The binder covers a patch of riboflavin kinase from Actinomycetota made up of one helix, the loops around it and a short stretch of strand. The binder itself is a helical miniprotein of 69 residues.

Target sequence: MTTEYFVVRGQVEKGDQRGRELGFPTANIALRDQDGQVGDGVWAGWAERADGTRIAAAVSVGRRPTYYGADGYRLVEAHLLDFSGDLYGEVLTVWLGHHLREQEAYPSSEALIVALNKDIADARKWAAENPADGLPDAGAAEAGVVRRVPRD

Starting binder: DTFIFAFILYHLANGNFKNPRFIRLAKRYKAPIYEFLDEAEKSDEFSEDVKEFLRDMRDKLNEVVKELE

Folding the sequences together gives this model.
């Protein structure tokens, strides 16, 4: 249970090819690890496009290995619900509002697909209960730096 | 096929049951979907909340299939 949002803004990197091929494209934002404030896992949240449009999202937060070892950077992978389009290169603002589950390894594509569809259903329910109109101002944000923002 | 499985499960979980492509594929591939759901219920790899989600998906698949009868 949280009384705050975690907010990050950044330029969207290319999403995972496997996710796109399975029908779960993501908009990816690299995190600067130094903030350490947001937990890894899958979150329900909202994404705001550069034009101000707000879309409910299922968001995965986790590490990606670096070229030279275990000092990877953390990555936000946002799947925008009911959205089709290319966000590559666009600046996106993401609010993380509710932690849904920990990251897990899946023994099969079917297990992964089940998990992703449940994440989407859970994020949709959360977003219906927490409308975008109630989102706090994201404020000034350095790219990839997570900020904690109180709920209104 | 993995893509077809993903498509069907997405529409069961989140979808509009009036999509003709979804209805056609769900009815055509219902047997392997039901088989997966049966095995998942027995499996230790899914938590109880995931199994509950899958039971809801099974109920929805039953509704889609029932429309032919």

All structures and binding outcomes here come from a computational model, and none is measured. Each step makes two substitutions in the template, the best design so far, which at first is the starting binder.

Step 1 makes L9I and A13I in the binder's first helix. L9 rests on the target's I113, V114 and N117, while A13 only grazes N117. The modelled interaction gets much weaker. I13 packs against N117, but I9 misses V114, and the binder's Y10 loses its hydrogen bond to the target's D82. Branching close to the backbone may fit this face poorly.

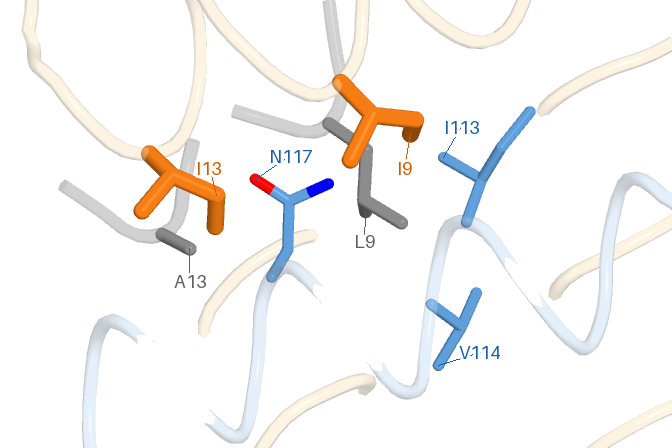
L9I and A13I near the target's I113, V114 and N117, with old side chains in gray, new ones in orange and target residues in blue. In every panel, a dashed line is a polar contact in that particular model; the text counts only contacts that most of the models share.

Step 2 introduces F46V and F53Y. The binder's F46, in a loop, lies against the target's A111 and V114, and F53, in the third helix, against N117 and K118. This is a far poorer predicted binder. The model cannot place it reliably, so no contacts explain the loss, although valine offers less nonpolar surface and tyrosine brings a hydroxyl to accommodate.

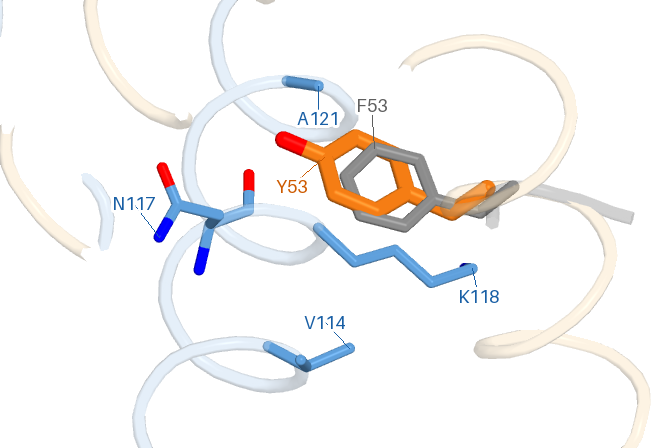
F53Y with the target's V114, N117, K118 and A121.

Step 3 tries A6K and F36Y. In the first helix, A6 touches the target's I113; in the second, F36 covers its E110 and V114. The modelled interaction weakens sharply. Y36 keeps the same partners, and K6 adds the target's L22, G23 and F24. The extra contact may reflect crowding of a space better suited to alanine.

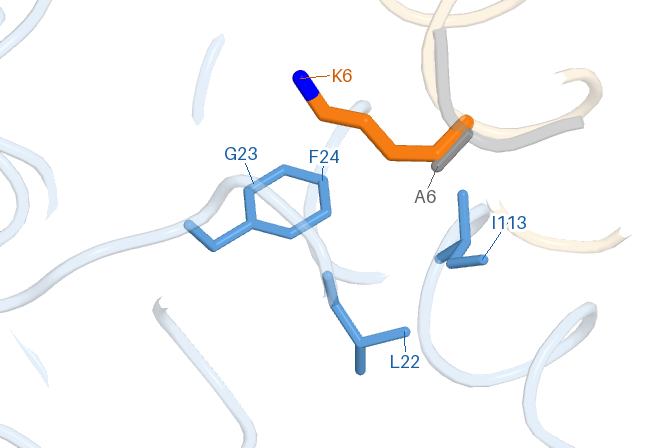
A6K beside the target's L22, G23, F24 and I113.

Step 4 pairs F3Q with L9R. The binder's F3 brushes the target's E21, and L9 sits on I113, V114 and N117. The result is a much poorer predicted binder, with no dependable docking arrangement. Placing a charge against isoleucine and valine is a plausible cost, though the effect of Q3 cannot be separated.

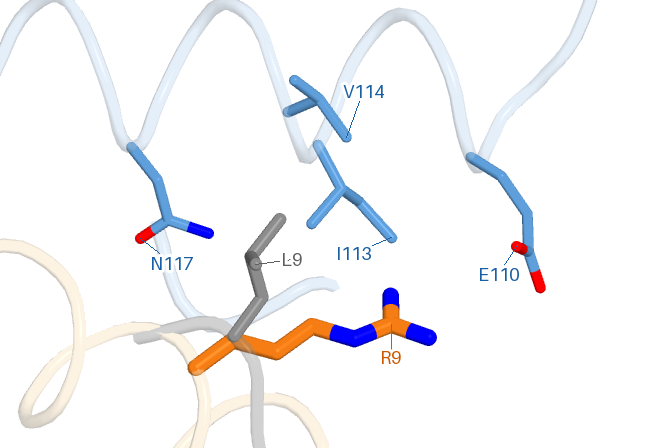
L9R with the target's E110, I113, V114 and N117.

In step 5 the substitutions are T2M and F46L. The binder's T2 lightly touches the target's L22, S109, E110 and I113, while F46 meets A111 and V114. The modelled interaction becomes far weaker. M2 settles against S109, E110 and I113, but L46 holds no lasting contact. Leucine may lack the ring's reach from this loop.

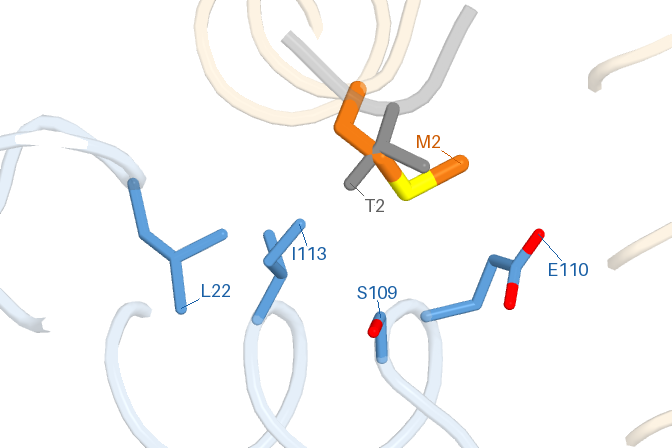
T2M near the target's L22, S109, E110 and I113.

Step 6 makes P20E and A40Q in the binder's second helix, where neither original residue has a consistent target contact. The modelled interaction gets stronger, and this design becomes the template. Q40 reaches the target's E110 and V114, while E20 stays off the interface. The first helix's contacts also change: T2 packs on S109 and I113 and hydrogen-bonds to E110, F5 leaves E110 and I113, and L9 leaves I113. Glutamine's length may help, but so might the removal of proline.

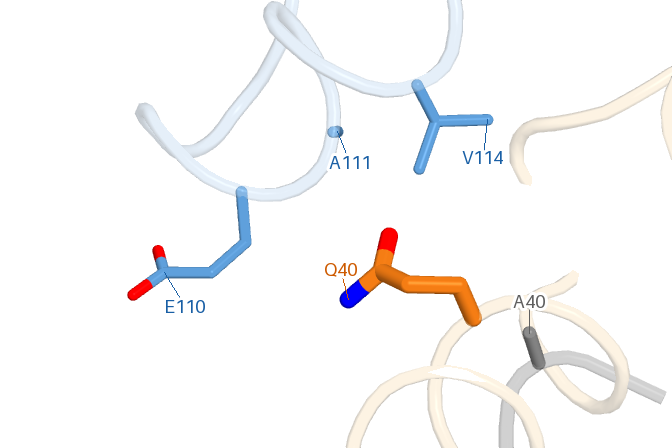
A40Q with the target's E110, A111 and V114.

Step 7 brings F3R and A13S. The binder's F3 now lies on the target's L22 and G23, and A13 skims A121. The pair gives a better predicted binder, and both substitutions are carried forward. R3 only brushes the target's R20 and E21, S13 still skims A121, and the binder's A6 gains a backbone hydrogen bond to N117. Arginine may suit the nearby glutamate, but such light contacts leave the cause uncertain.

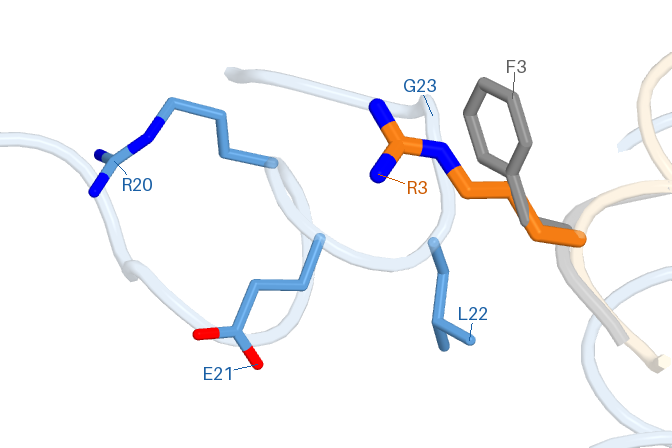
F3R beside the target's R20, E21, L22 and G23.

Step 8 tests A6R and S13E. The binder's A6 nestles against the target's F24 and I113 and bonds through its backbone to N117; S13 grazes A121. The modelled interaction is much weaker. E13 forms a salt bridge with the target's R124, but the binder's Y10 loses its bond to that arginine. R6 reaches G23 and gives up the N117 bond, again suggesting limited room at position 6.

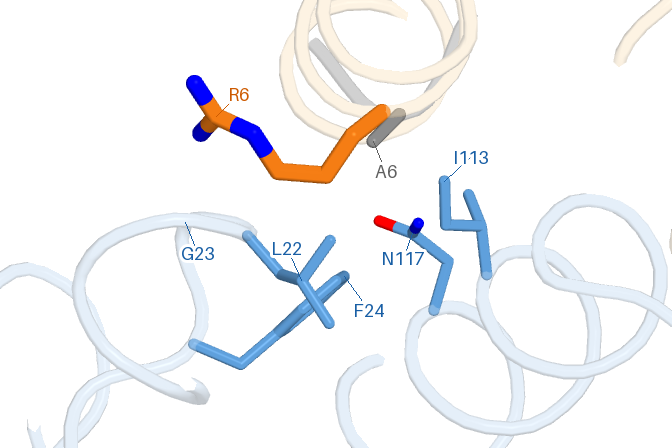
A6R among the target's L22, G23, F24, I113 and N117.

Step 9 combines Y10H and N14Q. The binder's Y10 hydrogen-bonds to the target's D82 and R124, bonds through its backbone to N117 and packs against I120. N14 also bonds to R124. A far poorer predicted binder results. Q14 finds a bond to D82, but H10 makes only glancing contacts. Histidine is probably too short to reproduce tyrosine's network.

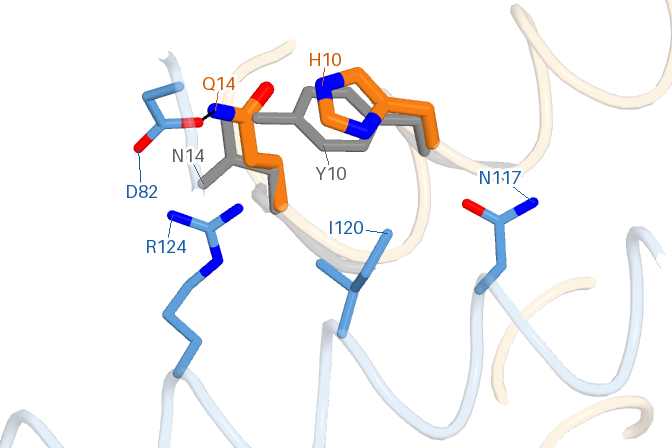
Y10H and N14Q with the target's D82, N117, I120 and R124.

Step 10 makes Y10F and L54V. Y10 has the same partners, and L54, in the binder's third helix, rests on the target's V114. The modelled interaction weakens greatly. F10 merely brushes N117, and V54 scarcely reaches V114. Phenylalanine lacks only tyrosine's hydroxyl, so that group may hold the ring in place, though the shorter residue at 54 could share the blame.

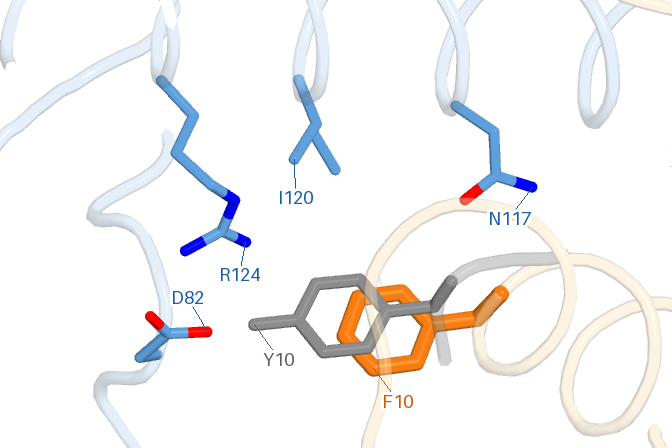
Y10F near the target's D82, N117, I120 and R124.

Step 11 introduces N14D and L54S, replacing the binder residues that bond to the target's R124 and cover its V114, respectively. This design is a much poorer predicted binder. D14 makes no persistent contact despite the nearby arginine, and S54 hardly touches V114. Serine probably leaves the valine poorly covered, and aspartate may be unwelcome near the target's D82.

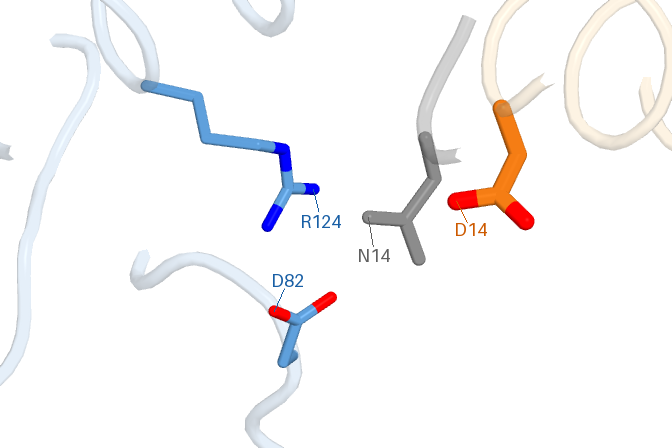
N14D with the target's D82 and R124.

Step 12 tries Q40Y and F46Y. The binder's Q40 meets the target's E110 and V114, and F46 now contacts Y106, A111 and V114. The modelled interaction gets far weaker. Y40 has no stable contact, and Y46 only skims A111. Both positions lose V114, suggesting that these tyrosines do not fit the available space.

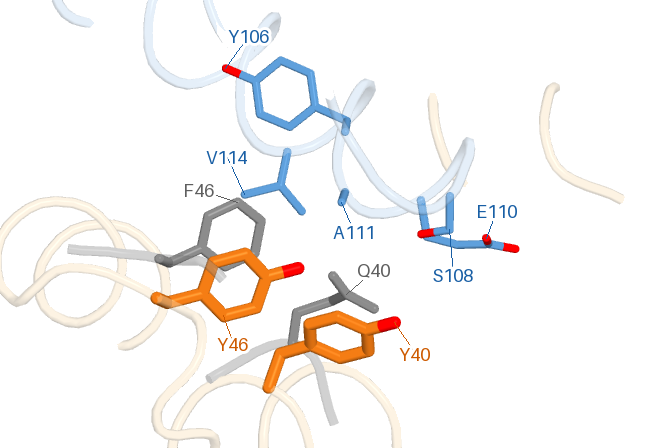
F46Y and Q40Y around the target's Y106, S108, E110, A111 and V114.

Step 13 pairs T2L with N14H. The binder's T2 packs against the target's S109 and I113 and bonds to E110, while N14 bonds to R124. The modelled interaction is essentially unchanged, and the template stays. L2 rests on E110 and H14 on R124, without either hydrogen bond. Those bonds may be dispensable, or the new packing may compensate.

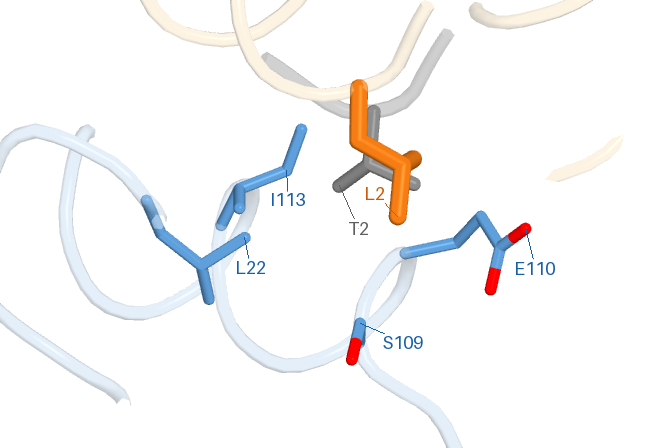
T2L beside the target's L22, S109, E110 and I113.

Step 14 makes N14A and N19D. The binder's N14 bonds to the target's R124, whereas N19, in a loop, has no regular target contact. The modelled interaction strengthens, giving a new template. A14 lightly touches D82 and R124, and D19 stays off the interface. The binder's Y10 trades its earlier bonds to D82 and R124 for packing on F24 and H79 and hydrogen bonds to H79 and the D82 backbone. A smaller neighbour may let the tyrosine settle there, although D19 could also contribute.

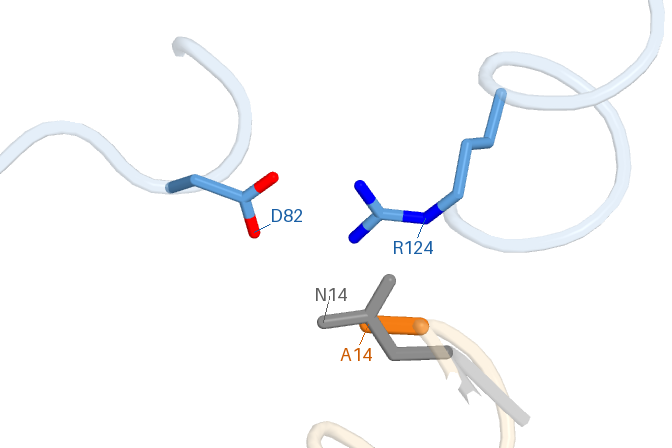
N14A with the target's D82 and R124.

Step 15 combines Y10F and F53Q. The binder's Y10 packs against the target's F24, H79 and I120 and bonds to H79, D82 and N117; F53 spans N117, K118 and A121. The design is a far poorer predicted binder, and its position on the target is uncertain. Removing both a bonding hydroxyl and a broad packing ring may leave too little to hold it.

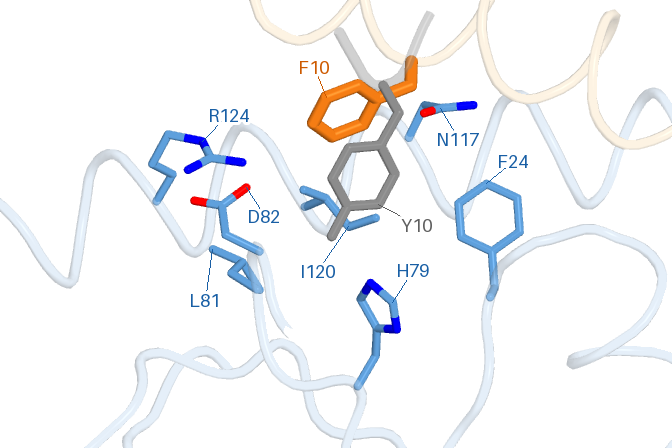
Y10F among the target's F24, H79, L81, D82, N117, I120 and R124.

Step 16 tests F5L and L9T. The binder's F5 grazes the target's I113, and L9 lies on V114 and N117. The modelled interaction gets weaker. L5 packs against I113 and T9 hydrogen-bonds to N117, but position 9 loses V114, as it did with isoleucine. The new bond may be a poor exchange for that nonpolar contact.

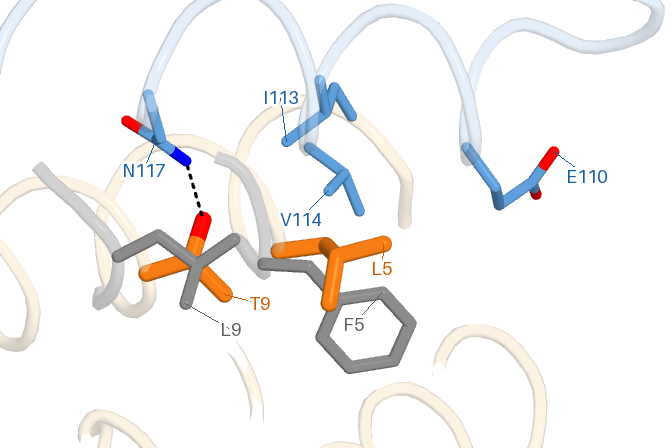
L9T and F5L with the target's E110, I113, V114 and N117.

Step 17 brings R3W and A6V. The binder's R3 now packs against the target's E21 and bonds to its backbone, while A6 contacts F24, I113 and N117. This is a poorer predicted binder. W3 finds no lasting partner, and V6 reaches G23 but loses the N117 bond. Even valine may crowd position 6, though losing the arginine could matter as much.

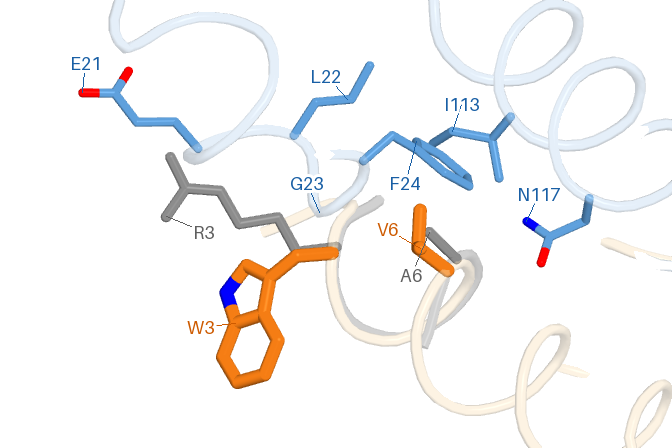
A6V and R3W near the target's E21, L22, G23, F24, I113 and N117.

Step 18 makes Y10H and L54V. The binder's Y10 sits among the target's F24, H79, D82, N117 and I120, and L54 covers V114. The modelled interaction becomes much weaker. H10 only brushes F24 and N117, and V54 has little contact with V114. Both side chains seem too short to replace what they remove.

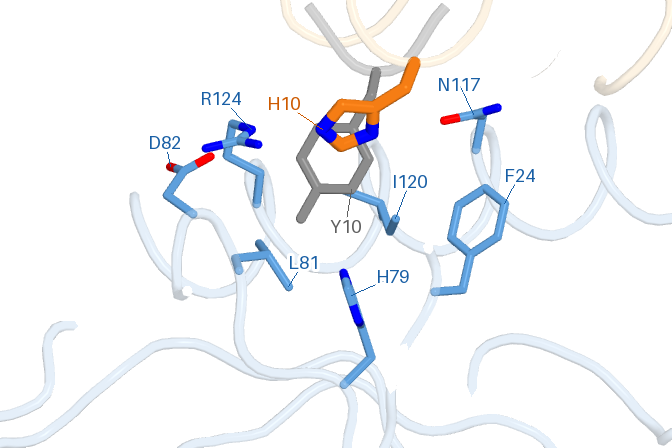
Y10H with the target's F24, H79, L81, D82, N117, I120 and R124.

The best design comes from step 14 and carries F3R, A13S, N14A, N19D, P20E and A40Q. It is a far better predicted binder than the start, and the model is confident of its interface.

Final binder: DTRIFAFILYHLSAGNFKDERFIRLAKRYKAPIYEFLDEQEKSDEFSEDVKEFLRDMRDKLNEVVKELE

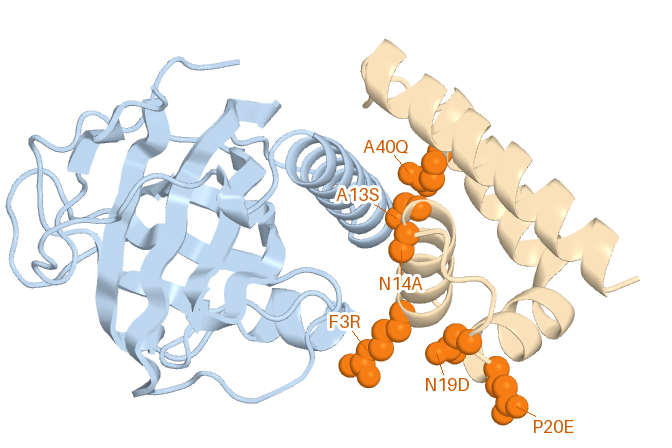
The final complex, with the target in pale blue, the binder in pale orange and side chains that differ from the start as orange spheres.

Because substitutions always come in pairs, preferences at single positions remain inferences. The predictions favor nonpolar cover around the target's V114, supplied by the binder's L9, F36, F46 and L54, with Q40 alongside and F53 extending over N117, K118 and A121. They also favor tyrosine at binder position 10, where a ring can pack against the target's F24, H79 and I120 and a hydroxyl can form hydrogen bonds.

Around these anchors, the predictions favor alanine at binder position 6, small residues at 13 and 14, and arginine at 3 beside the target's E21. Position 2 appears more tolerant. They argue against enlarging position 6, replacing Y10 or either phenylalanine at 46 and 53, shortening L54, or making position 9 polar or branched near the backbone. In these models, a new salt bridge or hydrogen bond does not rescue a design that disturbs the existing fit.